The binder covered a surface of a gammaproteobacterial mobilization protein formed by helices, an adjoining loop and neighbouring strands. It was an antibody Fv, varied through successive designs, each built on and compared with the current lead. All structures and binding effects were computed rather than measured, and may be mistaken.

Target sequence: MLISSFHERQTRNNEKIKQLLNFLKEETYSDFKTLMLLFGFRDHKSLYSLLAKTERMGLIQKHVLESRTMKISLWGITSDGWRWC

Starting Fv: VH: EVQLQESGPSLVKPSQTLSLTCSVTGDSITNKYWSWIRKFPGNKLEYMGYIFSAGFTYYHPSLKSRISITRDTSKNQHYLQLSSVTTEDTATYYCANLGRGYWGEGTLVTVSA VL: DIVLTQSPATLSVTPGDSVSLSCRASQSISKSLHWYQQKSHESPRLLIKYADYLQSGIPSRFSGSGSGTDFTLSINSVETEDFGMYFCQQSFQLPFTFGGGTKLEIK

Backbone model:
Amino acid sequence: MLISSFHERQTRNNEKIKQLLNFLKEETYSDFKTLMLLFGFRDHKSLYSLLAKTERMGLIQKHVLESRTMKISLWGITSDGWRWC
Amino acid sequence: EVQLQESGPSLVKPSQTLSLTCSVTGDSITNKYWSWIRKFPGNKLEYMGYIFSAGFTYYHPSLKSRISITRDTSKNQHYLQLSSVTTEDTATYYCANLGRGYWGEGTLVTVSA
Amino acid sequence: DIVLTQSPATLSVTPGDSVSLSCRASQSISKSLHWYQQKSHESPRLLIKYADYLQSGIPSRFSGSGSGTDFTLSINSVETEDFGMYFCQQSFQLPFTFGGGTKLEIK
């Protein structure tokens, strides 16, 4: 008998990955601030963890762009991410 | 159902600013990326940049000193300004949502003295 | 910038022929390659996303293939409504870029 709370966490993580990928299918790229609003996370660690996991899976990739006075990170869906859902 | 329509002057003099409006119907521009693309005589397409409705922009490096993309979410419109135009800016200008494959009808802008 | 090179520039065919259009990228773009059709005096129409995902409402005679640098749009049994310009576009990195196009015309 294995831990049912482990399965619940896995299911919740997969649903958030699907939510992220579905958003990026329509929007191509998104920044950290917009994704915080989309998911309603309380702290930045939760979103960083989601982005890091999803990127390790090869489903999104980070692009760093320079604006005039600062750098901005954008996350975009990959071809593997497009197919995952 | 979703429609994009470009509007603005079809003739602009050199050194002036080209100003275009993209009107979006059938969907909200909020939290979406909206692009401007132009097609030169000879069918060459150039990606100019985009605006994310939260006010973030990306501009093609070759245009970054002259281009401004803005929006008005209450009117469901976004705008292109290109300053200091020359005859080389003569093109058909499109607004688009590339991720969804939606394009406006395009508007020809001629830069001529 | 990633350069997309389409060939041939012009392809003359008779309706009923099957054809293939080529798009080659100057560096690997994985499968982040999209195909558009543009007929005279119309806006571009998205046919295929991510190399091989046929879009809703596009006839099944259209298909795409490829990965990395070499991509192909195939039209099985060309119909008269298929004549026009075809462009590839990459979304692997900014700035997005377009190929120079292939004109499909009636022989």

Residues of the binder's heavy and light chains carry the prefixes H: and L:, and unprefixed residues belong to the target. Numbering is sequential along each chain.

Carrying H:Ala54Ser/L:Leu94Phe, the binder was predicted to attach more firmly than the starting Fv. In CDR-L3, L:Leu94 had rested against Tyr29 and Leu65; the larger ring also reached His63 and Leu74, plausibly filling this largely nonpolar patch better. H:Ser54 in CDR-H2 grazed Asp31 and Ile72, where alanine had made no lasting contact. The pose also shifted, and H:Lys32 gained a salt bridge to Glu27. Neither substitution could be credited alone, and the pair became the current lead.

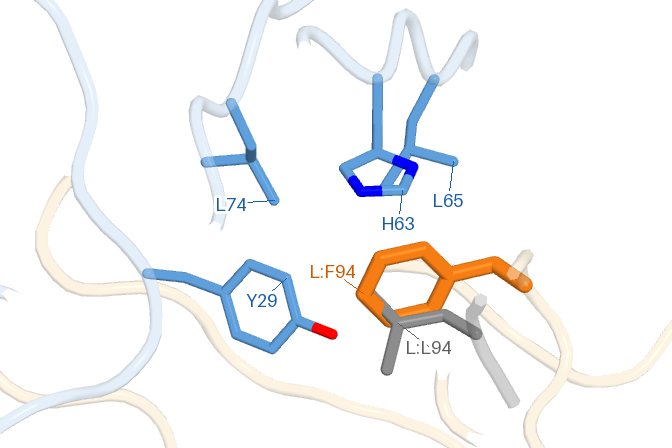
L:Leu94Phe, with the old side chain in gray, the new one in orange, and target Tyr29, His63, Leu65 and Leu74 in blue. The close-ups each come from a single predicted structure, whose polar contacts are dashed; the text follows the consensus of the predictions, so the two can differ.

With H:Lys32His/L:Gln93Ser present, the binder's modelled hold on the target stayed about the same. In CDR-H1, histidine exchanged the lysine's packing and salt bridge with Glu27 for a backbone hydrogen bond to that residue, perhaps an even trade. L:Ser93 only brushed His63, where glutamine had lacked a steady partner. Neither substitution was kept.

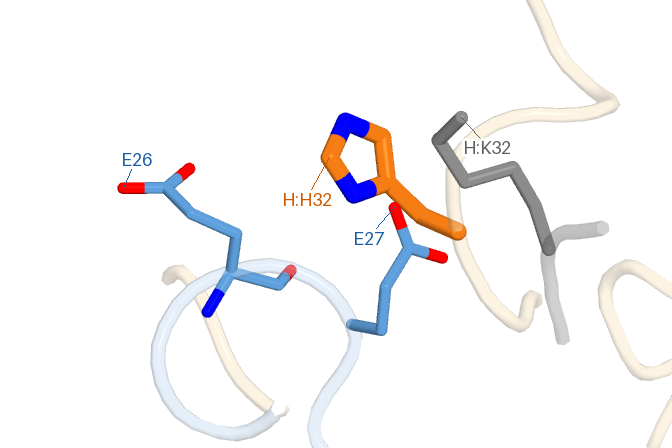
H:Lys32His beside target Glu26 and Glu27.

As a variant of the current lead, H:Tyr33Phe was predicted to be about equally effective. Removing the hydroxyl from this CDR-H1 residue cost a hydrogen bond to the Asp31 backbone, but the ring stayed against Tyr29 and Ser30 and added Leu74. The new packing may have offset the lost bond. Tyrosine was retained.

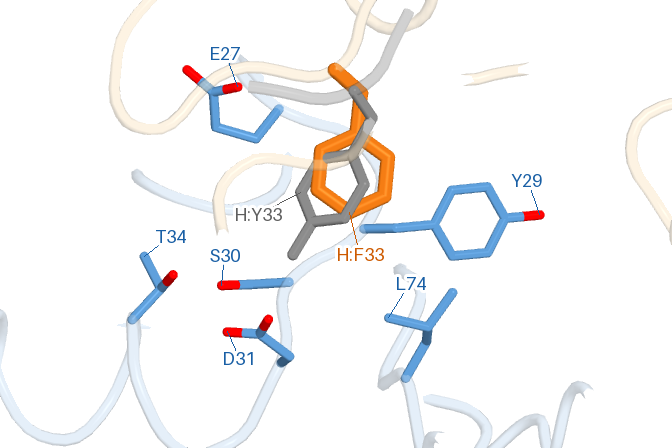
H:Tyr33Phe among target Tyr29, Ser30, Asp31 and Leu74.

When H:Asn31Ile was made, computed recognition of the target continued essentially unaltered. The asparagine in CDR-H1 had scarcely reached Glu27, and isoleucine made only glancing contact with Phe23 and Glu27, probably burying too little surface to matter. The current lead stood.

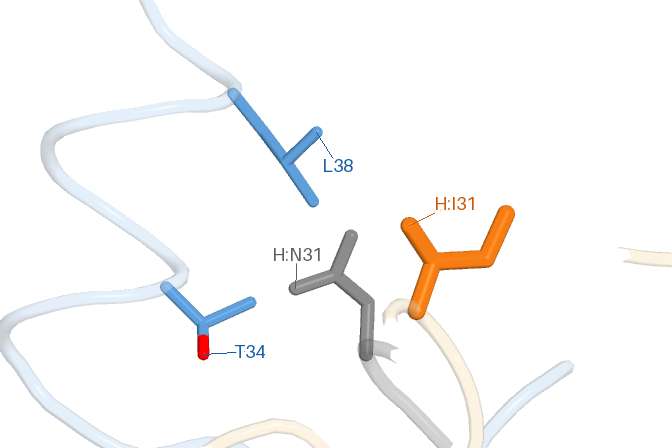
H:Asn31Ile with target Thr34 and Leu38.

With H:Lys32His/L:Lys31Asp applied, predicted binding was enhanced. L:Lys31 in CDR-L1 had placed a positive charge near Arg83; aspartate removed that pairing and both packed against and hydrogen-bonded to Ser79. H:His32 lay against Glu27, with a hydrogen bond replacing the salt bridge, while H:Tyr33 moved its hydrogen bond from the backbone of Asp31 to that of Glu27. Relief of charge repulsion was a plausible cause, since the earlier design containing H:His32 had been neutral, but neither substitution was tested alone. Both were carried forward.

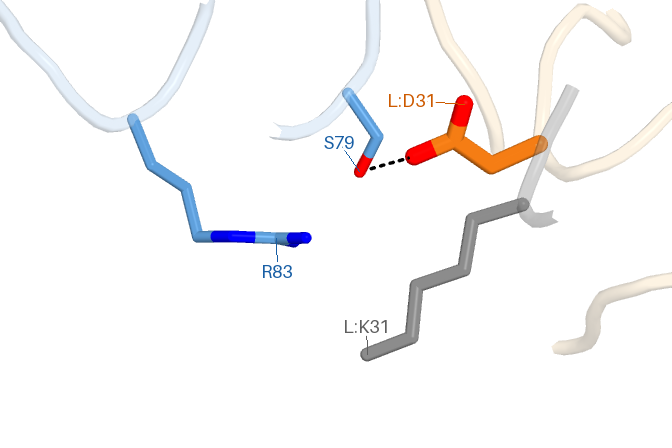
L:Lys31Asp near target Ser79 and Arg83.

Carrying H:Phe52Thr, the binder was expected to attach far less firmly. H:Phe52 in CDR-H2 had covered Leu65, Ile72 and Leu74, a hydrophobic cluster on the target's strands. With threonine, the complex could not be modelled reliably, suggesting that a small polar side chain could not replace the ring. The design was discarded.

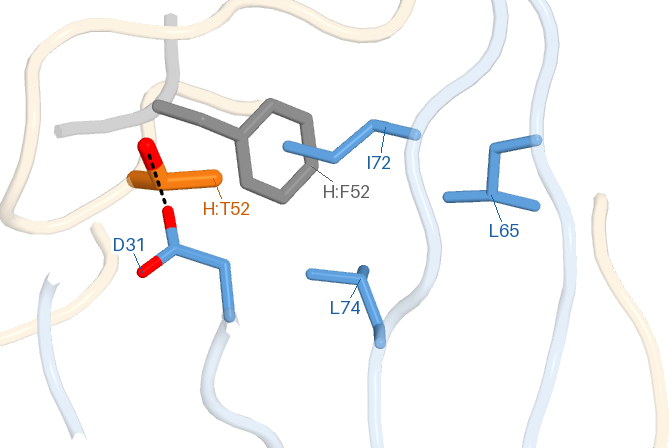
H:Phe52Thr with target Asp31, Leu65, Ile72 and Leu74.

Once L:Ser30Asn/L:Tyr53Arg was present, the predicted hold loosened greatly. L:Tyr53 in CDR-L2 had both packed against and hydrogen-bonded to Trp82, whereas arginine kept only the packing and may have been repelled by nearby Arg83. L:Asn30 lost the serine's faint contact with Ser79. Farther away, Tyr29 lost its backbone hydrogen bond with L:Phe92 and its packing with L:Phe94. The cost could not be divided between the substitutions, and both were dropped.

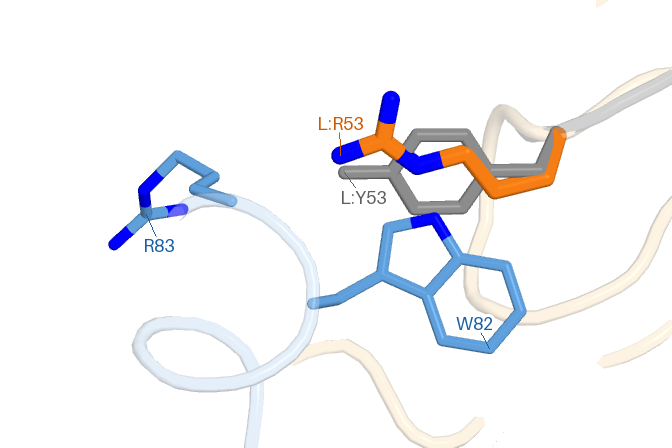
L:Tyr53Arg beside target Trp82 and Arg83.

As a variant of the current lead, H:Phe56Leu/L:Phe96Leu was computed to be a weaker binder. H:Phe56 in CDR-H2 had spanned Leu65, Ser67, Met70, Lys71 and Ile72; leucine retained only Ile72, and neighbouring H:Phe52 lost Leu65 and Ile72. In CDR-L3, L:Leu96 merely skimmed Tyr29, against which the phenylalanine had packed. Leucine, though hydrophobic, apparently lacked the breadth of a ring at one or both sites, and both phenylalanines stayed.

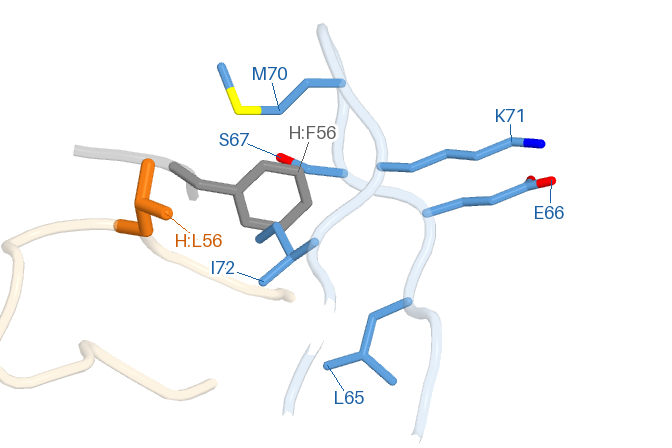
H:Phe56Leu with target Leu65, Ser67, Met70, Lys71 and Ile72.

When L:Tyr50Pro was made, predicted recognition improved. The tyrosine in CDR-L2 had lain against Ile77 and Trp82 and hydrogen-bonded to the Ile77 backbone. Proline kept only the Trp82 contact, and H:Ser53 lost a hydrogen bond to Asp31, so the contacts did not explain the gain. Proline restricts the backbone and might have steadied a useful loop conformation. This design became the current lead.

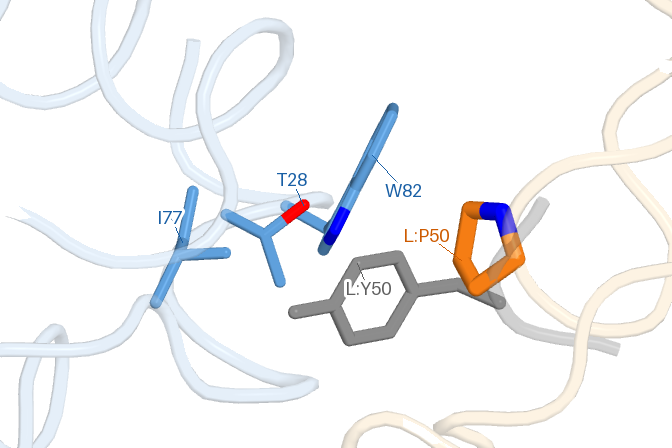
L:Tyr50Pro with target Thr28, Ile77 and Trp82.

With H:Tyr33Phe applied to this lead, modelled binding was reduced. The tyrosine now packed against Glu27 and Tyr29 and hydrogen-bonded to the Glu27 backbone. Phenylalanine gave up Glu27 and settled among Tyr29, Ser30, Asp31 and Leu74. The same substitution had been neutral when the bond went to Asp31, so the hydroxyl's value seemed to depend on its surroundings. The substitution was not adopted.

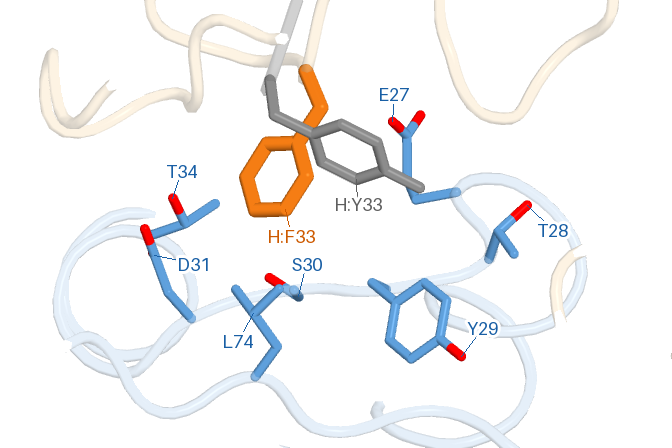
H:Tyr33Phe among target Glu27, Tyr29, Ser30, Asp31 and Leu74.

Carrying L:Ser91Val, the binder was predicted to attach more firmly. The serine in CDR-L3 had formed a backbone hydrogen bond with Tyr29, whereas valine packed against Thr28. L:Lys49 also lost its hydrogen bond to Thr28. A close fit between the branched nonpolar side chain and the threonine may have outweighed these polar losses. Valine was carried forward.

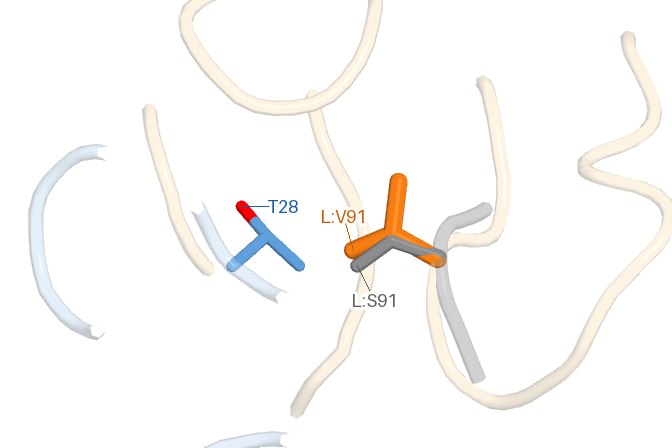
L:Ser91Val next to target Thr28.

With H:Phe56Leu present as the only new substitution, the computed hold loosened. Leucine touched Met70 and Ile72 but no longer Leu65, Ser67 or Lys71. Hydrogen bonds gained elsewhere, including one from H:Ser53 to Asp31, evidently did not compensate. This supported a preference for the broad ring here, while leaving the separate effect of L:Phe96Leu unknown. The current lead was unchanged.

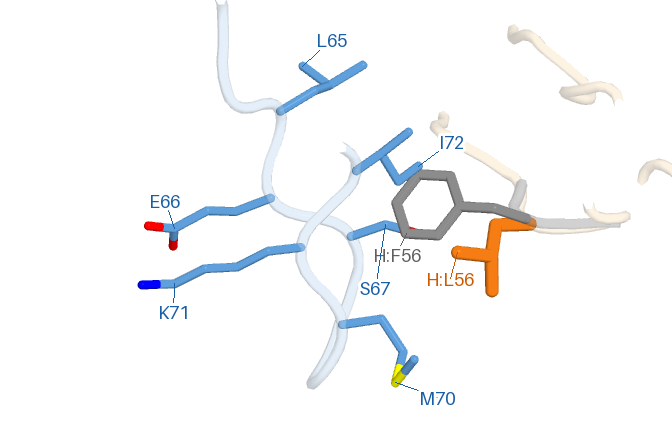
H:Phe56Leu beside target Leu65, Glu66, Ser67, Met70, Lys71 and Ile72.

As a variant of the current lead, H:Tyr33Phe/L:Phe94Asn was predicted to be a far weaker binder, and it yielded no dependable binding geometry. The substitutions removed the hydroxyl bonded to the Glu27 backbone and put a small amide where a ring had met Tyr29, His63, Leu65 and Leu74. H:Tyr33Phe alone had cost less on earlier leads, so the asparagine probably added to the damage. Neither was kept.

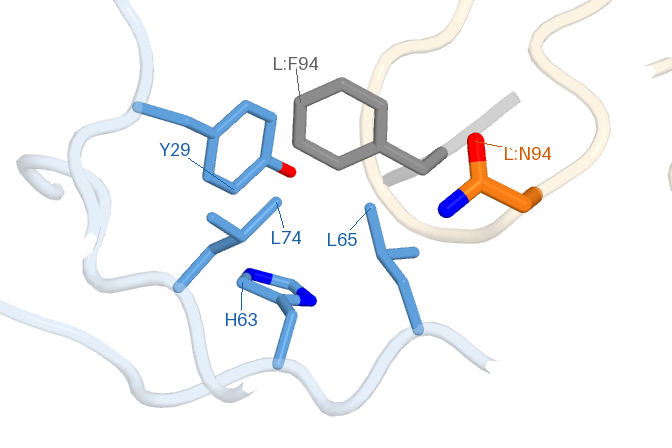
L:Phe94Asn with target Tyr29, His63, Leu65 and Leu74.

When L:Pro50Tyr was made, restoring the starting residue, modelled recognition deteriorated sharply. Both residues packed against Trp82, so the contacts again offered no explanation, although the tyrosine did not recover its earlier interactions with Ile77. The result agreed with the forward substitution, and proline remained.

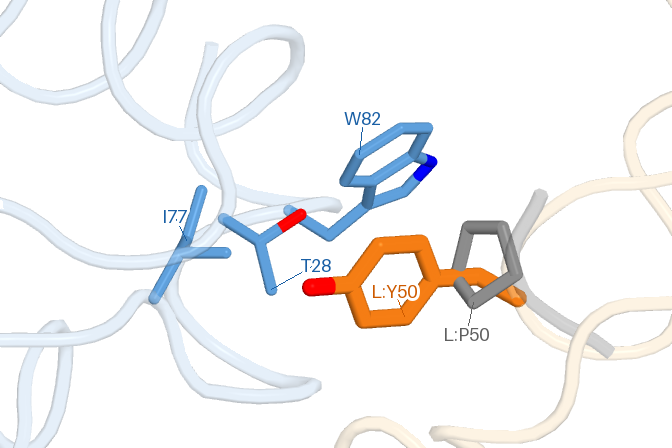
L:Pro50Tyr with target Thr28, Ile77 and Trp82.

With H:Gly99Ser/L:Pro50Thr applied, expected binding was greatly reduced, and the Fv could not be placed on the target with confidence. H:Gly99 in CDR-H3 had made a backbone hydrogen bond to Thr28, and L:Pro50 had rested on Trp82. A serine side chain might have obstructed that close backbone approach, or threonine might have lacked proline's rigidity; the design did not distinguish these possibilities and was set aside.

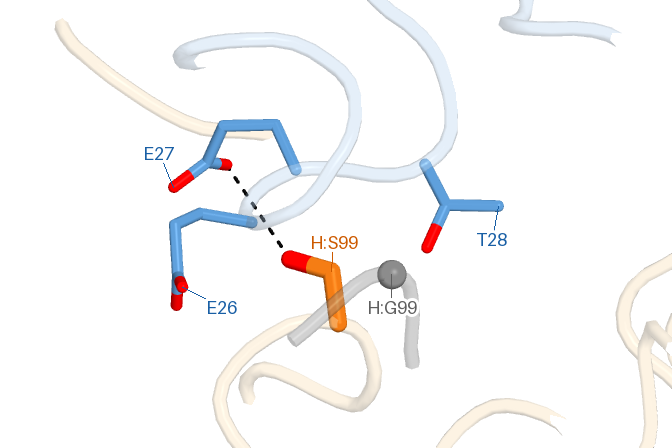
H:Gly99Ser near target Glu26, Glu27 and Thr28.

The best design overall was the lead established by L:Ser91Val, which carried H:Lys32His/H:Ala54Ser/L:Lys31Asp/L:Tyr50Pro/L:Ser91Val/L:Leu94Phe. It was predicted to bind far better than the starting Fv, and its interface was modelled with confidence.

Final Fv: VH: EVQLQESGPSLVKPSQTLSLTCSVTGDSITNHYWSWIRKFPGNKLEYMGYIFSSGFTYYHPSLKSRISITRDTSKNQHYLQLSSVTTEDTATYYCANLGRGYWGEGTLVTVSA VL: DIVLTQSPATLSVTPGDSVSLSCRASQSISDSLHWYQQKSHESPRLLIKPADYLQSGIPSRFSGSGSGTDFTLSINSVETEDFGMYFCQQVFQFPFTFGGGTKLEIK

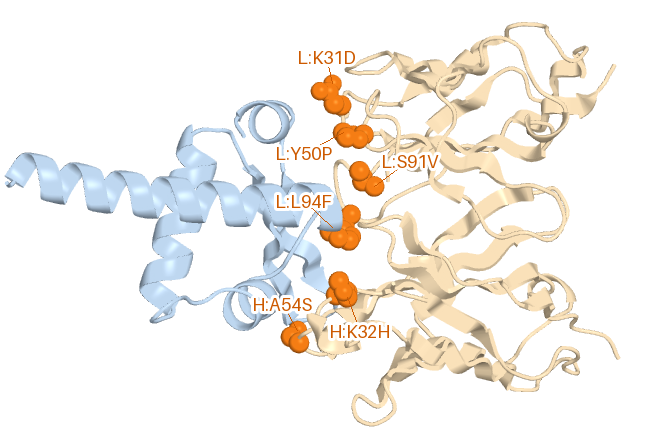
The final complex, with the target in pale blue, the binder in pale orange and side chains that differ from the start as orange spheres.

Taken together, the predictions favoured broad aromatic side chains over the target's hydrophobic strands, with H:Phe52, H:Phe56 and L:Phe94 sharing the patch around Leu65, Ile72 and Leu74. From Glu26 to Tyr29, the favoured interface mixed polar and nonpolar partners: H:His32, H:Tyr33 and a salt bridge from H:Arg100 at Glu27, the H:Gly99 backbone and compact L:Val91 at Thr28, and the rings of H:Tyr33, L:Phe94 and L:Phe96 around Tyr29. On the helix bearing Ser79, Trp82 and Arg83, it placed acidic L:Asp31 at Ser79, and L:Pro50 and L:Tyr53 against Trp82.

The predictions most clearly disfavoured shrinking H:Phe52 or H:Phe56, returning L:Pro50 to tyrosine, and removing the H:Tyr33 hydroxyl once it engaged Glu27. On the less certain evidence of paired substitutions, they also argued against positive charge near Arg83, a small polar residue in place of L:Phe94, and adding a side chain at H:Gly99.